Designing a minibinder against cytochrome b562

The starting design was a 67-residue minibinder with three helices, set against a largely helical target, cytochrome b562 from Oceanospirillum. All binding outcomes here are predictions drawn from computed structures of the complex, not measurements.

Target sequence: MNAMGLKKSLFAVSLASALLLGATDVRAAQCGETKLSEQMGEMKDHLKAYKDAAKSEDWAIMAENRAALQELASSAKKELPFKAQSEPKAAQEKMQSNYQKGMTHLEELLDNLETAENSKDADKVMALMQEIGKHTKKGHRAFKQKCDDE

Starting binder sequence: MDFDFNKPLTPEQEAVLKDVMEDLFYGGYFNEALVFSLMKKHDLDEETVNRLFDLADERFDKYGLPQ

Backbone model:
Amino acid sequence: MNAMGLKKSLFAVSLASALLLGATDVRAAQCGETKLSEQMGEMKDHLKAYKDAAKSEDWAIMAENRAALQELASSAKKELPFKAQSEPKAAQEKMQSNYQKGMTHLEELLDNLETAENSKDADKVMALMQEIGKHTKKGHRAFKQKCDDE
Amino acid sequence: MDFDFNKPLTPEQEAVLKDVMEDLFYGGYFNEALVFSLMKKHDLDEETVNRLFDLADERFDKYGLPQ
């Protein structure tokens, strides 16, 4: 974090303010510019394409987007959530472990989608999409970061 | 845009909610910048975005994923 341990109050920390002028800001722009954030945007695009393909039962397009989602989930699982980056190392490891459990569950849901696609089971696809949506909402609430607080 | 959650949403406000639901339910596991991006995109304060998240959850529970 910024060396504003006592803050922008600028009291006895007038010297700290001068020091902070040279520091890299870890504000909202950096929060939104992570590799993980980019990967999640790509996942959004693929999930929307999957939904649209499912409406027309285009199983080939569904499989293409699901495969891309599996690749992105595997890659994203290796990243450290931005929320964890401001924490001491032990807390980072705990947050990363919980994050990876959530991504593992997403991978399981995507694998179940693959099975439903192979059976051409549109009802199961719809049910699994509902579960993925619930899981995504849970993830946003668990790892939400107010970029202007950091 | 101003929201009054004690009143039915206008068509324009419904479009904002739909956009929120797309990002919330189709965003992978999470997007760390989601709250900030929605605040900037729609000119909303954080409280309003969080209230939209709650409304989105109610809509999801009642109607499922947005079309």
């Amino acid at each position: 974090m910024n060396a504003m341990g006592l803050k922008k109050s600028l009291f006895a920390v007038s010297l700290a303010s001068a020091l902070l002028l040279g520091a890299t800001d870890v504000r909202a722009a950096q929060c939104g510019e992570t590799k993980l954030s980019e990967q999640m945007g790509e996942m959004k695009d693929h999930l929307k394409a999957y939904k649209d393909a499912a409406k027309s039962e285009d199983w080939a397009i569904m499989a293409e987007n699901r495969a891309a989602l599996q690749e992105l989930a595997s890659s994203a699982k290796k990243e450290l959530p931005f929320k964890a980056q401001s924490e001491p190392k032990a807390a980072q490891e705990k947050m990363q472990s919980n994050y990876q459990k959530g991504m593992t569950h997403l991978e399981e849901l995507l694998d179940n989608l693959e099975t439903a696609e192979n059976s051409k089971d549109a009802d199961k696809v719809m049910a699994l999409m509902q579960e993925i949506g619930k899981h995504t909402k849970k993830g946003h609430r668990a790892f939400k970061q107010k970029c202007d607080d950091e | 845009m101003d929201f009054d959650f004690n009143k039915p949403l206008t068509p324009e406000q419904e479009a904002v909610l739909k956009d929120v639901m797309e990002d919330l339910f189709y965003g992978g596991y999470f997007n760390e910048a989601l709250v900030f991006s929605l605040m900037k995109k729609h000119d909303l304060d954080e409280e309003t975005v969080n209230r939209l998240f709650d409304l989105a959850d109610e809509r999801f529970d009642k109607y499922g994923l947005p079309q």

The loop after the binder's first helix lay across several target helices. Its Tyr29 and Phe30 sat among the target's Leu36, Tyr99, Met103, His140 and Phe143. Nearby, the binder's Glu22 and Asp23 formed salt bridges with target Lys51 and Lys44, while its third helix ran alongside the target from Gly133 to Lys146. Each trial was built on the best design so far, called the template, and compared with it.

Trial 1 put threonine in place of the binder's Asn31, a loop residue that rested against target Met40. Computed binding went down, and the variant had no reliable placement on the target. Threonine branches right beside the backbone, which may have suited this loop poorly. The starting design remained the template.

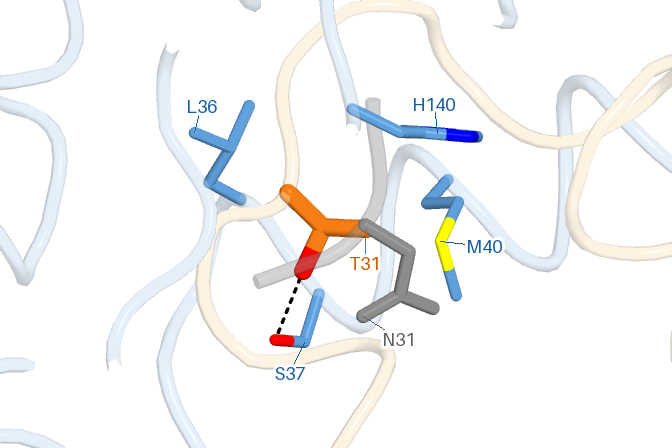
Threonine in place of Asn31 near target Leu36, Ser37, Met40 and His140, with the old side chain gray, the new one orange and target residues blue. The close-ups each come from a single predicted structure, whose polar contacts are dashed; the text goes by what most predictions agree on, which may be fewer bonds.

Trial 2 combined lysine in place of Glu32 with glutamate in place of Asp54. The binder's Glu32 hydrogen-bonded to target Thr34 and the Phe82 backbone, and lay against Pro81 and Phe82. Asp54, in the third helix, had no lasting contact. The pair ranked far lower, with an uncertain binding geometry. Lysine's side chain cannot accept hydrogen bonds as a carboxylate does, a plausible cost, though either change could have contributed.

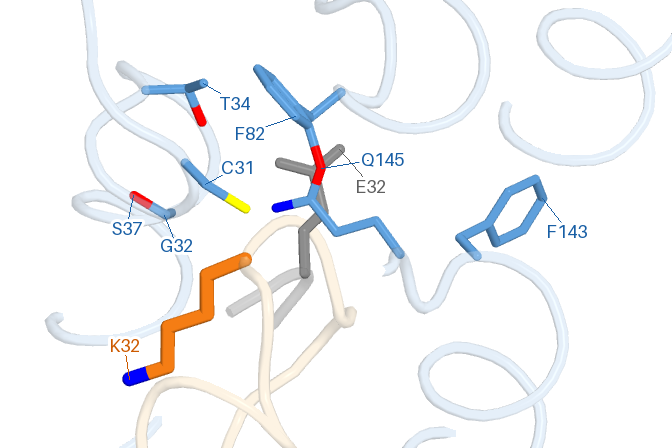
Lysine in place of Glu32, with target Thr34, Ser37 and Phe82.

Trial 3 placed lysine at the binder's Gly27, which only grazed target Met40, Lys44, Leu47 and Thr136, and leucine at Glu32, the partner of target Thr34. This variant came out far behind in the prediction and found no dependable position. Leucine gave up the side-chain hydrogen bonding, and lysine may have crowded the loop.

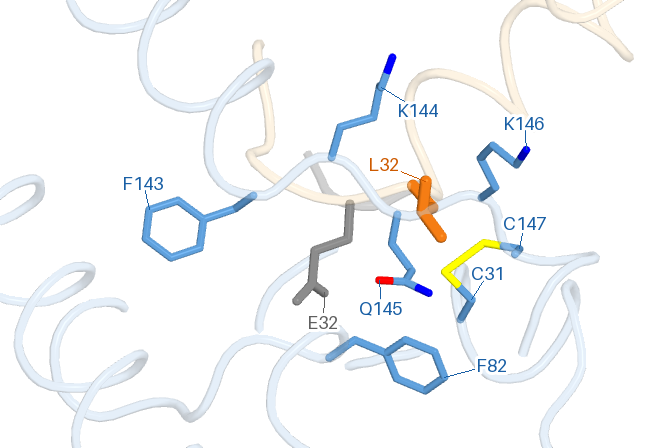
Leucine in place of Glu32, overlaid on the template's pose, with target Phe82, Phe143 and Gln145.

Trial 4 tested serine in place of Tyr26 and tyrosine in place of Phe60. The binder's Tyr26 lay against target Leu47, Lys51 and Met129, and Phe60, in the third helix, covered Gly133 and Lys134. Together the changes were expected to reduce affinity greatly, and the complex could not be modelled with confidence. Losing the broad ring at position 26 probably removed useful packing, although the added hydroxyl at 60 may also have mattered.

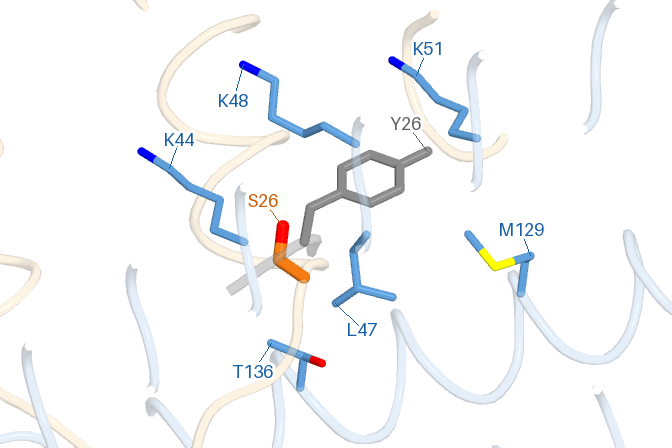
Serine in place of Tyr26, overlaid on the template's pose, with target Leu47, Lys51 and Met129.

Trial 5 used methionine in place of Tyr29 and glutamine in place of Glu46. The binder's Tyr29 nestled among target Tyr99, Gly102, Met103, His135, Gly139 and Phe143, while Glu46, in the third helix, formed a salt bridge with Lys146. The variant ranked lower and its placement was unclear. A flexible chain might fill that hollow less well than a flat ring, and neutral glutamine cannot form a salt bridge.

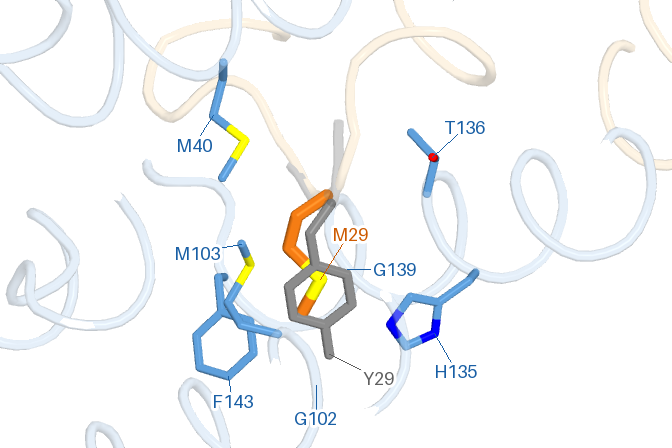
Methionine in place of Tyr29, with target Gly102, Met103, His135, Gly139 and Phe143.

Trial 6 paired isoleucine in place of the binder's hydrogen-bonding Glu32 with alanine in place of Val35, which leaned on target Lys144 from the second helix. Computed binding went down sharply, leaving no trustworthy arrangement. Every replacement of Glu32 had removed its carboxylate, which suggested a role for that group, but each had come with another change.

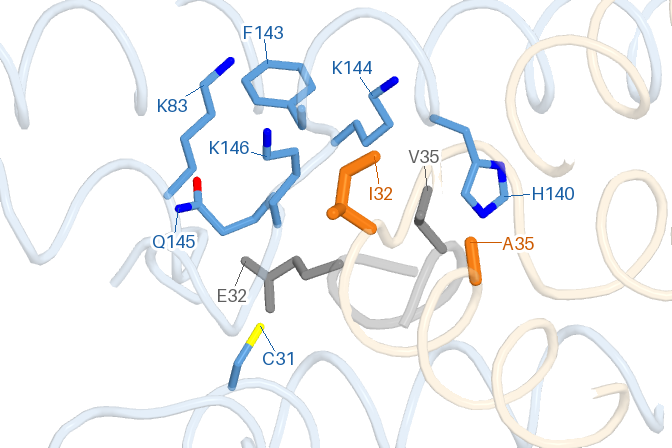
Isoleucine in place of Glu32 and alanine in place of Val35, overlaid on the template's pose, with target Phe143, Lys144 and Lys146.

Trial 7 put tryptophan alone in place of the binder's Phe60, over target Gly133 and Lys134. The change was expected to hurt, and the new contacts could not be established. A glycine leaves a shallow patch on a helix, and the larger ring may have fitted it less well.

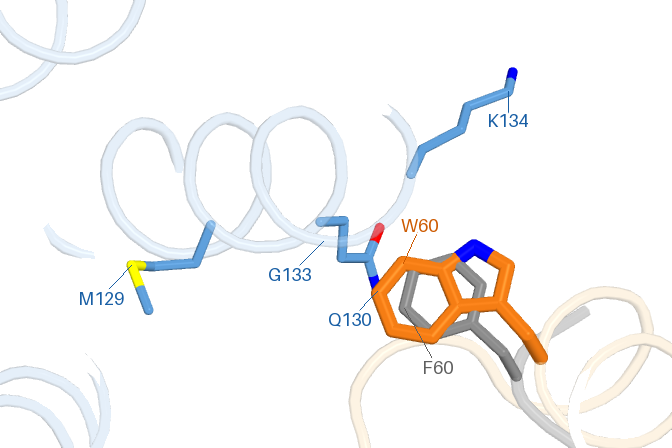
Tryptophan in place of Phe60, with target Gln130, Gly133 and Lys134.

Trial 8 tried arginine alone in place of the binder's Gly27, which brushed target Met40, Lys44, Leu47 and Thr136. It ranked far lower, without a settled position on the target. The loop may have needed glycine's small size or backbone freedom, and a positive charge near target Lys44 could have added to the cost.

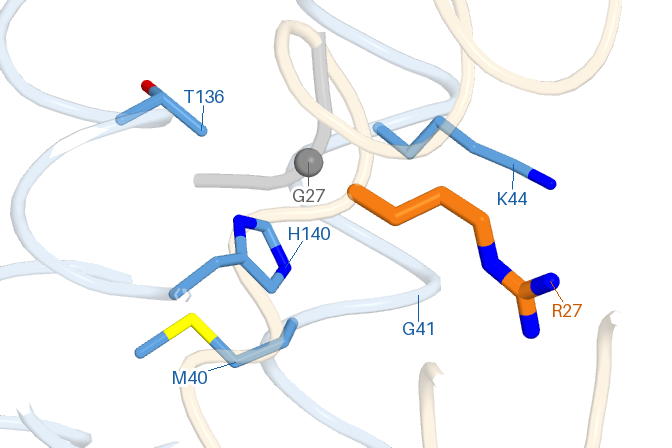
Arginine in place of Gly27, overlaid on the template's pose, with target Met40, Lys44 and Thr136.

Trial 9 introduced methionine in place of Phe25 and glycine in place of Val35. These binder residues, in the first and second helices, rested on target Lys137 and Lys144 respectively. The pair came out far behind in the prediction, and its docking was uncertain. Both changes may have weakened packing against the lysines' hydrocarbon stems, and glycine also tends to destabilize helices.

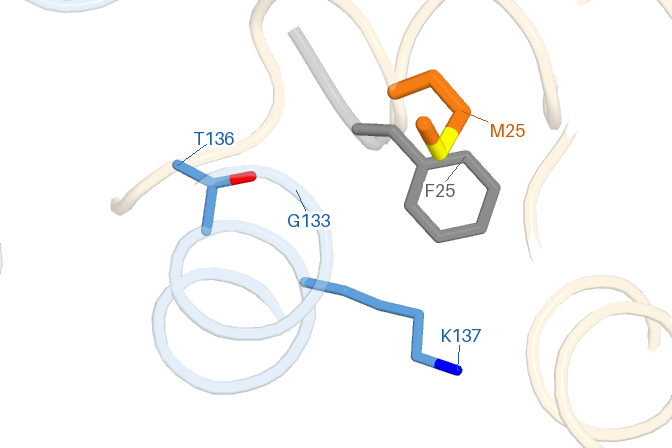
Methionine in place of Phe25, with target Gly133, Thr136 and Lys137.

Trial 10 put histidine in place of the binder's Phe60, the ring over target Gly133 and Lys134. Computed binding went down, and no reliable contacts emerged. Since a smaller polar ring and a larger ring had each ranked lower, this patch seemed to favor both the size and the nonpolar character of phenylalanine.

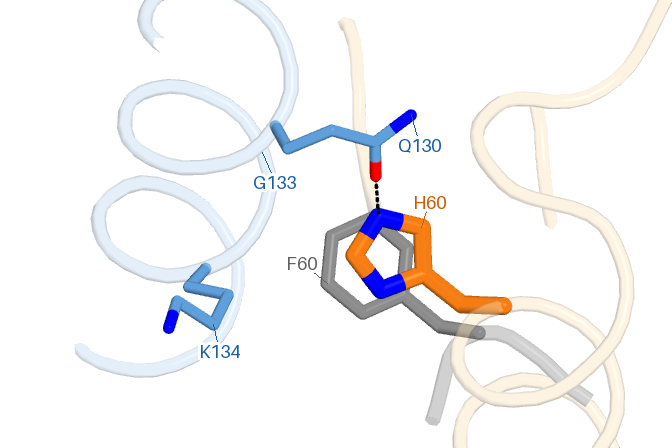
Histidine in place of Phe60, with target Gln130, Gly133 and Lys134.

Trial 11 tested tryptophan in place of the binder's Phe53, a third-helix residue with no persistent target contact. The change was expected to enhance affinity, and the variant became the template. Trp53 lay against target His140, Arg141 and Lys144, while the binder's Leu24 traded its packing on His140 for a backbone hydrogen bond. The larger ring probably spanned a gap that phenylalanine could not, and its electron-rich face suits positively charged neighbors.

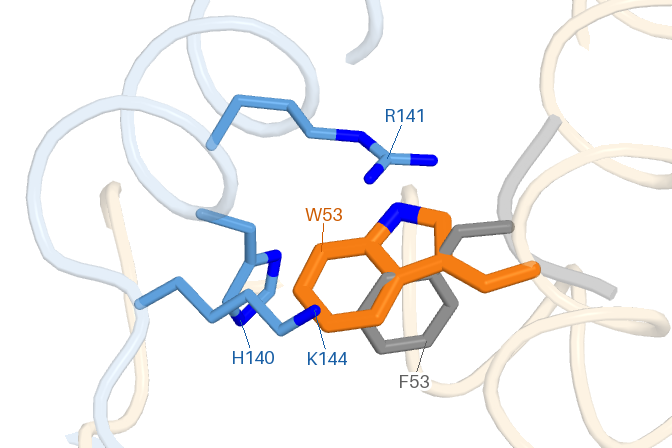
Tryptophan in place of Phe53, with target His140, Arg141 and Lys144.

Trial 12 combined phenylalanine in place of Leu24 with glutamine in place of Tyr26. The binder's Leu24, in the first helix, made that backbone hydrogen bond to target His140, and Tyr26 contacted Leu47, Lys51 and Met129. The variant ranked far lower and could not be placed reliably. Like serine, glutamine removed the aromatic surface at 26, though extra bulk at 24 could also have disturbed the fit.

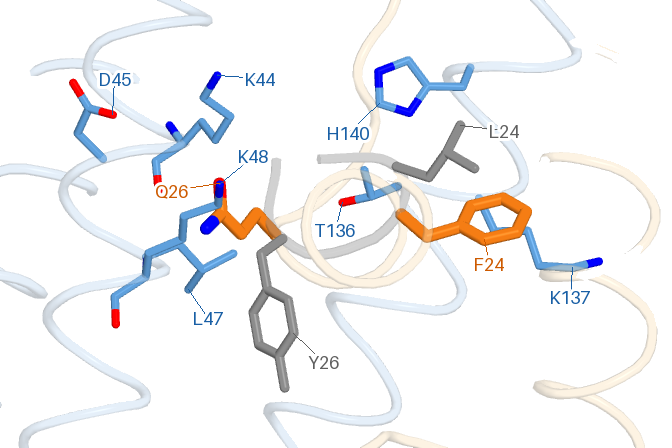
Phenylalanine in place of Leu24 and glutamine in place of Tyr26, overlaid on the template's pose, with target Leu47, Lys48 and His140.

Trial 13 put tryptophan in place of the binder's Glu22, which formed a salt bridge with target Lys51, and tyrosine in place of Phe25, which rested on Lys137. Computed binding went down steeply. Trp22 lay across target Lys44, Lys48 and Lys51, Tyr25 still met Lys137, and the binder's Glu32 gained a backbone hydrogen bond with Gln145. However, the salt bridge at 22 was gone, as were the template's links from Asp23 to target Lys48 and from Asn50 to target Lys144. The new packing probably did not repay these polar losses, though the two changes were not separated.

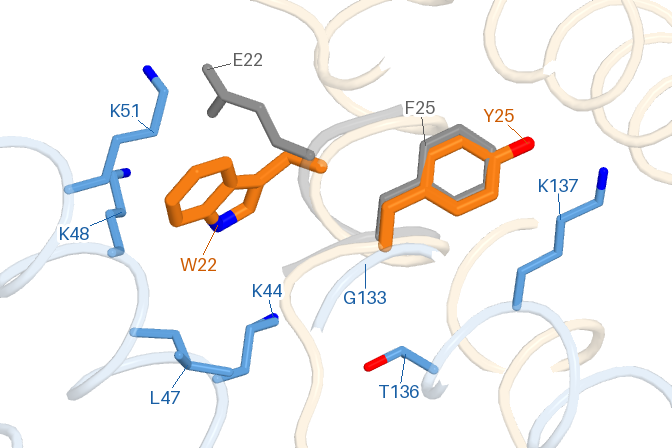
Tryptophan in place of Glu22 and tyrosine in place of Phe25, with target Lys44, Lys48, Lys51 and Lys137.

Trial 14 used leucine in place of Asn31 and glycine in place of Ala33. In the template, the binder's Asn31 made a backbone hydrogen bond to target His140, and Ala33 only skimmed Gly32, Ser37 and Cys147. The pair came out ahead in the prediction and was carried forward. Leu31 kept the hydrogen bond and packed against target Met40 and His140, while Gly33 made only glancing contact. The binder's Leu24, Tyr26 and Glu32 gained packing on target His140, Lys48 and Leu36 respectively, although Asp23 lost its salt bridge to Lys48. Leucine, longer and less polar than threonine, may have suited Met40 better, but glycine could also have helped by relaxing the loop.

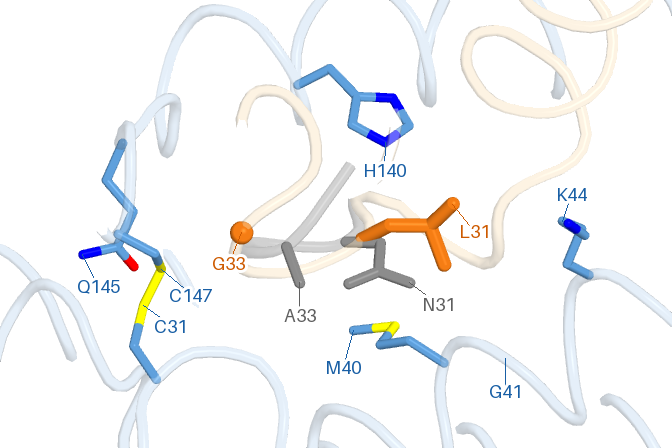
Leucine in place of Asn31 and glycine in place of Ala33, with target Met40, His140, Gln145 and Cys147.

Trial 15 placed tyrosine at the binder's Arg59, a third-helix residue without regular target contact, and leucine at the terminal Gln67, which lightly touched target Lys51 and Lys55. Computed binding went up, and this variant became the template. Leu67 packed against target Lys51 and Met126, and its backbone hydrogen-bonded to Lys55. The binder's Tyr29 gained contact with target Met40, while Tyr26 lost Lys48. A nonpolar anchor for the tail was a plausible reason for the gain. Tyr59 stayed clear of the target, but an indirect contribution could not be excluded.

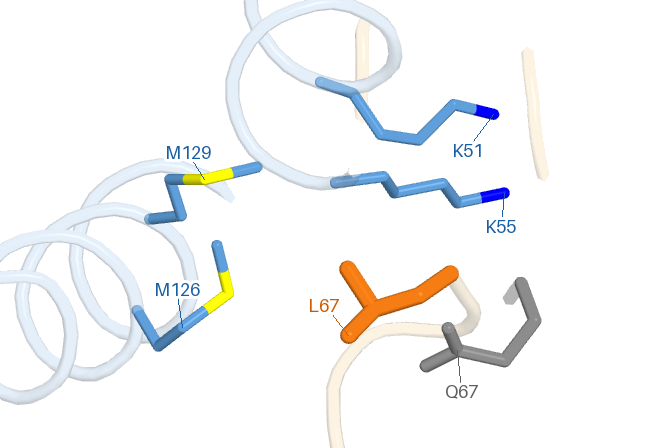
Leucine in place of Gln67, with target Lys51, Lys55 and Met126.

Trial 16 tried tyrosine in place of Gly27 and isoleucine in place of Val35. The binder's Gly27 grazed target Met40, Lys44, Thr136 and His140, and Val35 now rested on Lys146. The changes were expected to hurt greatly, and the variant's placement was unresolved. An uncharged side chain at 27 had thus also accompanied a large drop, consistent with a need for glycine, although isoleucine may have shared the cost.

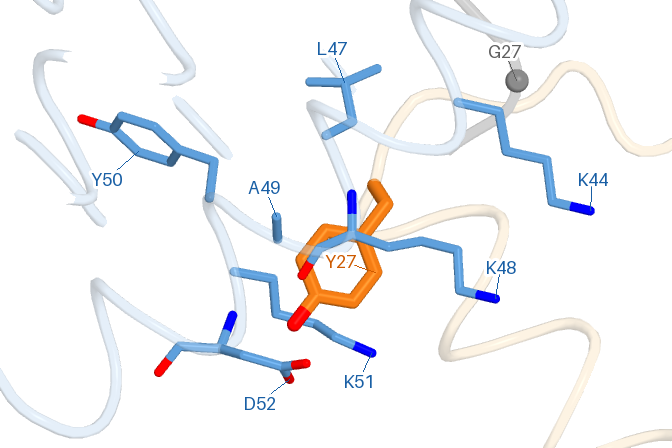
Tyrosine in place of Gly27, overlaid on the template's pose, with target Lys44, Leu47 and Lys48.

The best design overall came from trial 15 and carried Leu31, Gly33, Trp53, Tyr59 and Leu67. It ranked far higher than the start, with a confidently modelled interface.

Final binder sequence: MDFDFNKPLTPEQEAVLKDVMEDLFYGGYFLEGLVFSLMKKHDLDEETVNRLWDLADEYFDKYGLPL

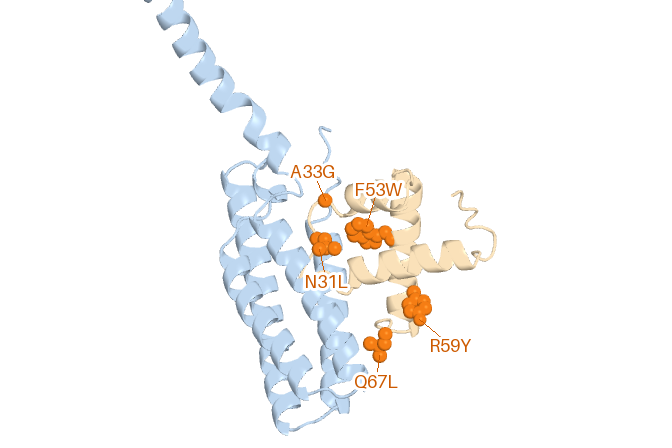
The final complex, with the target pale blue, the binder pale orange and side chains that differ from the start as orange spheres.

For this target, the predictions favored a binder loop with aromatic rings at 26, 29 and 30, the latter two set into the hollow around target Tyr99 and Phe143. They also favored glycine at 27, leucine at 31 against target Met40, and glutamate at 32 to hydrogen-bond with target Thr34 and the Phe82 backbone. Beyond the loop, they favored tryptophan at 53 against target His140, Arg141 and Lys144, phenylalanine at 60 over target Gly133, and leucine at 67 beside target Met126. Acidic binder residues at 22, 23, 46, 54, 57 and 61 complemented the target's lysines and Arg141.

The predictions argued most directly against arginine at 27, threonine at 31, and tryptophan or histidine at 60. Evidence from paired changes was less specific, but discouraged removing the loop's rings, giving up the carboxylates at 22, 32 and 46, or replacing Phe25 and Val35. The designs that ranked higher kept these features and added nonpolar contact where the binder had made little.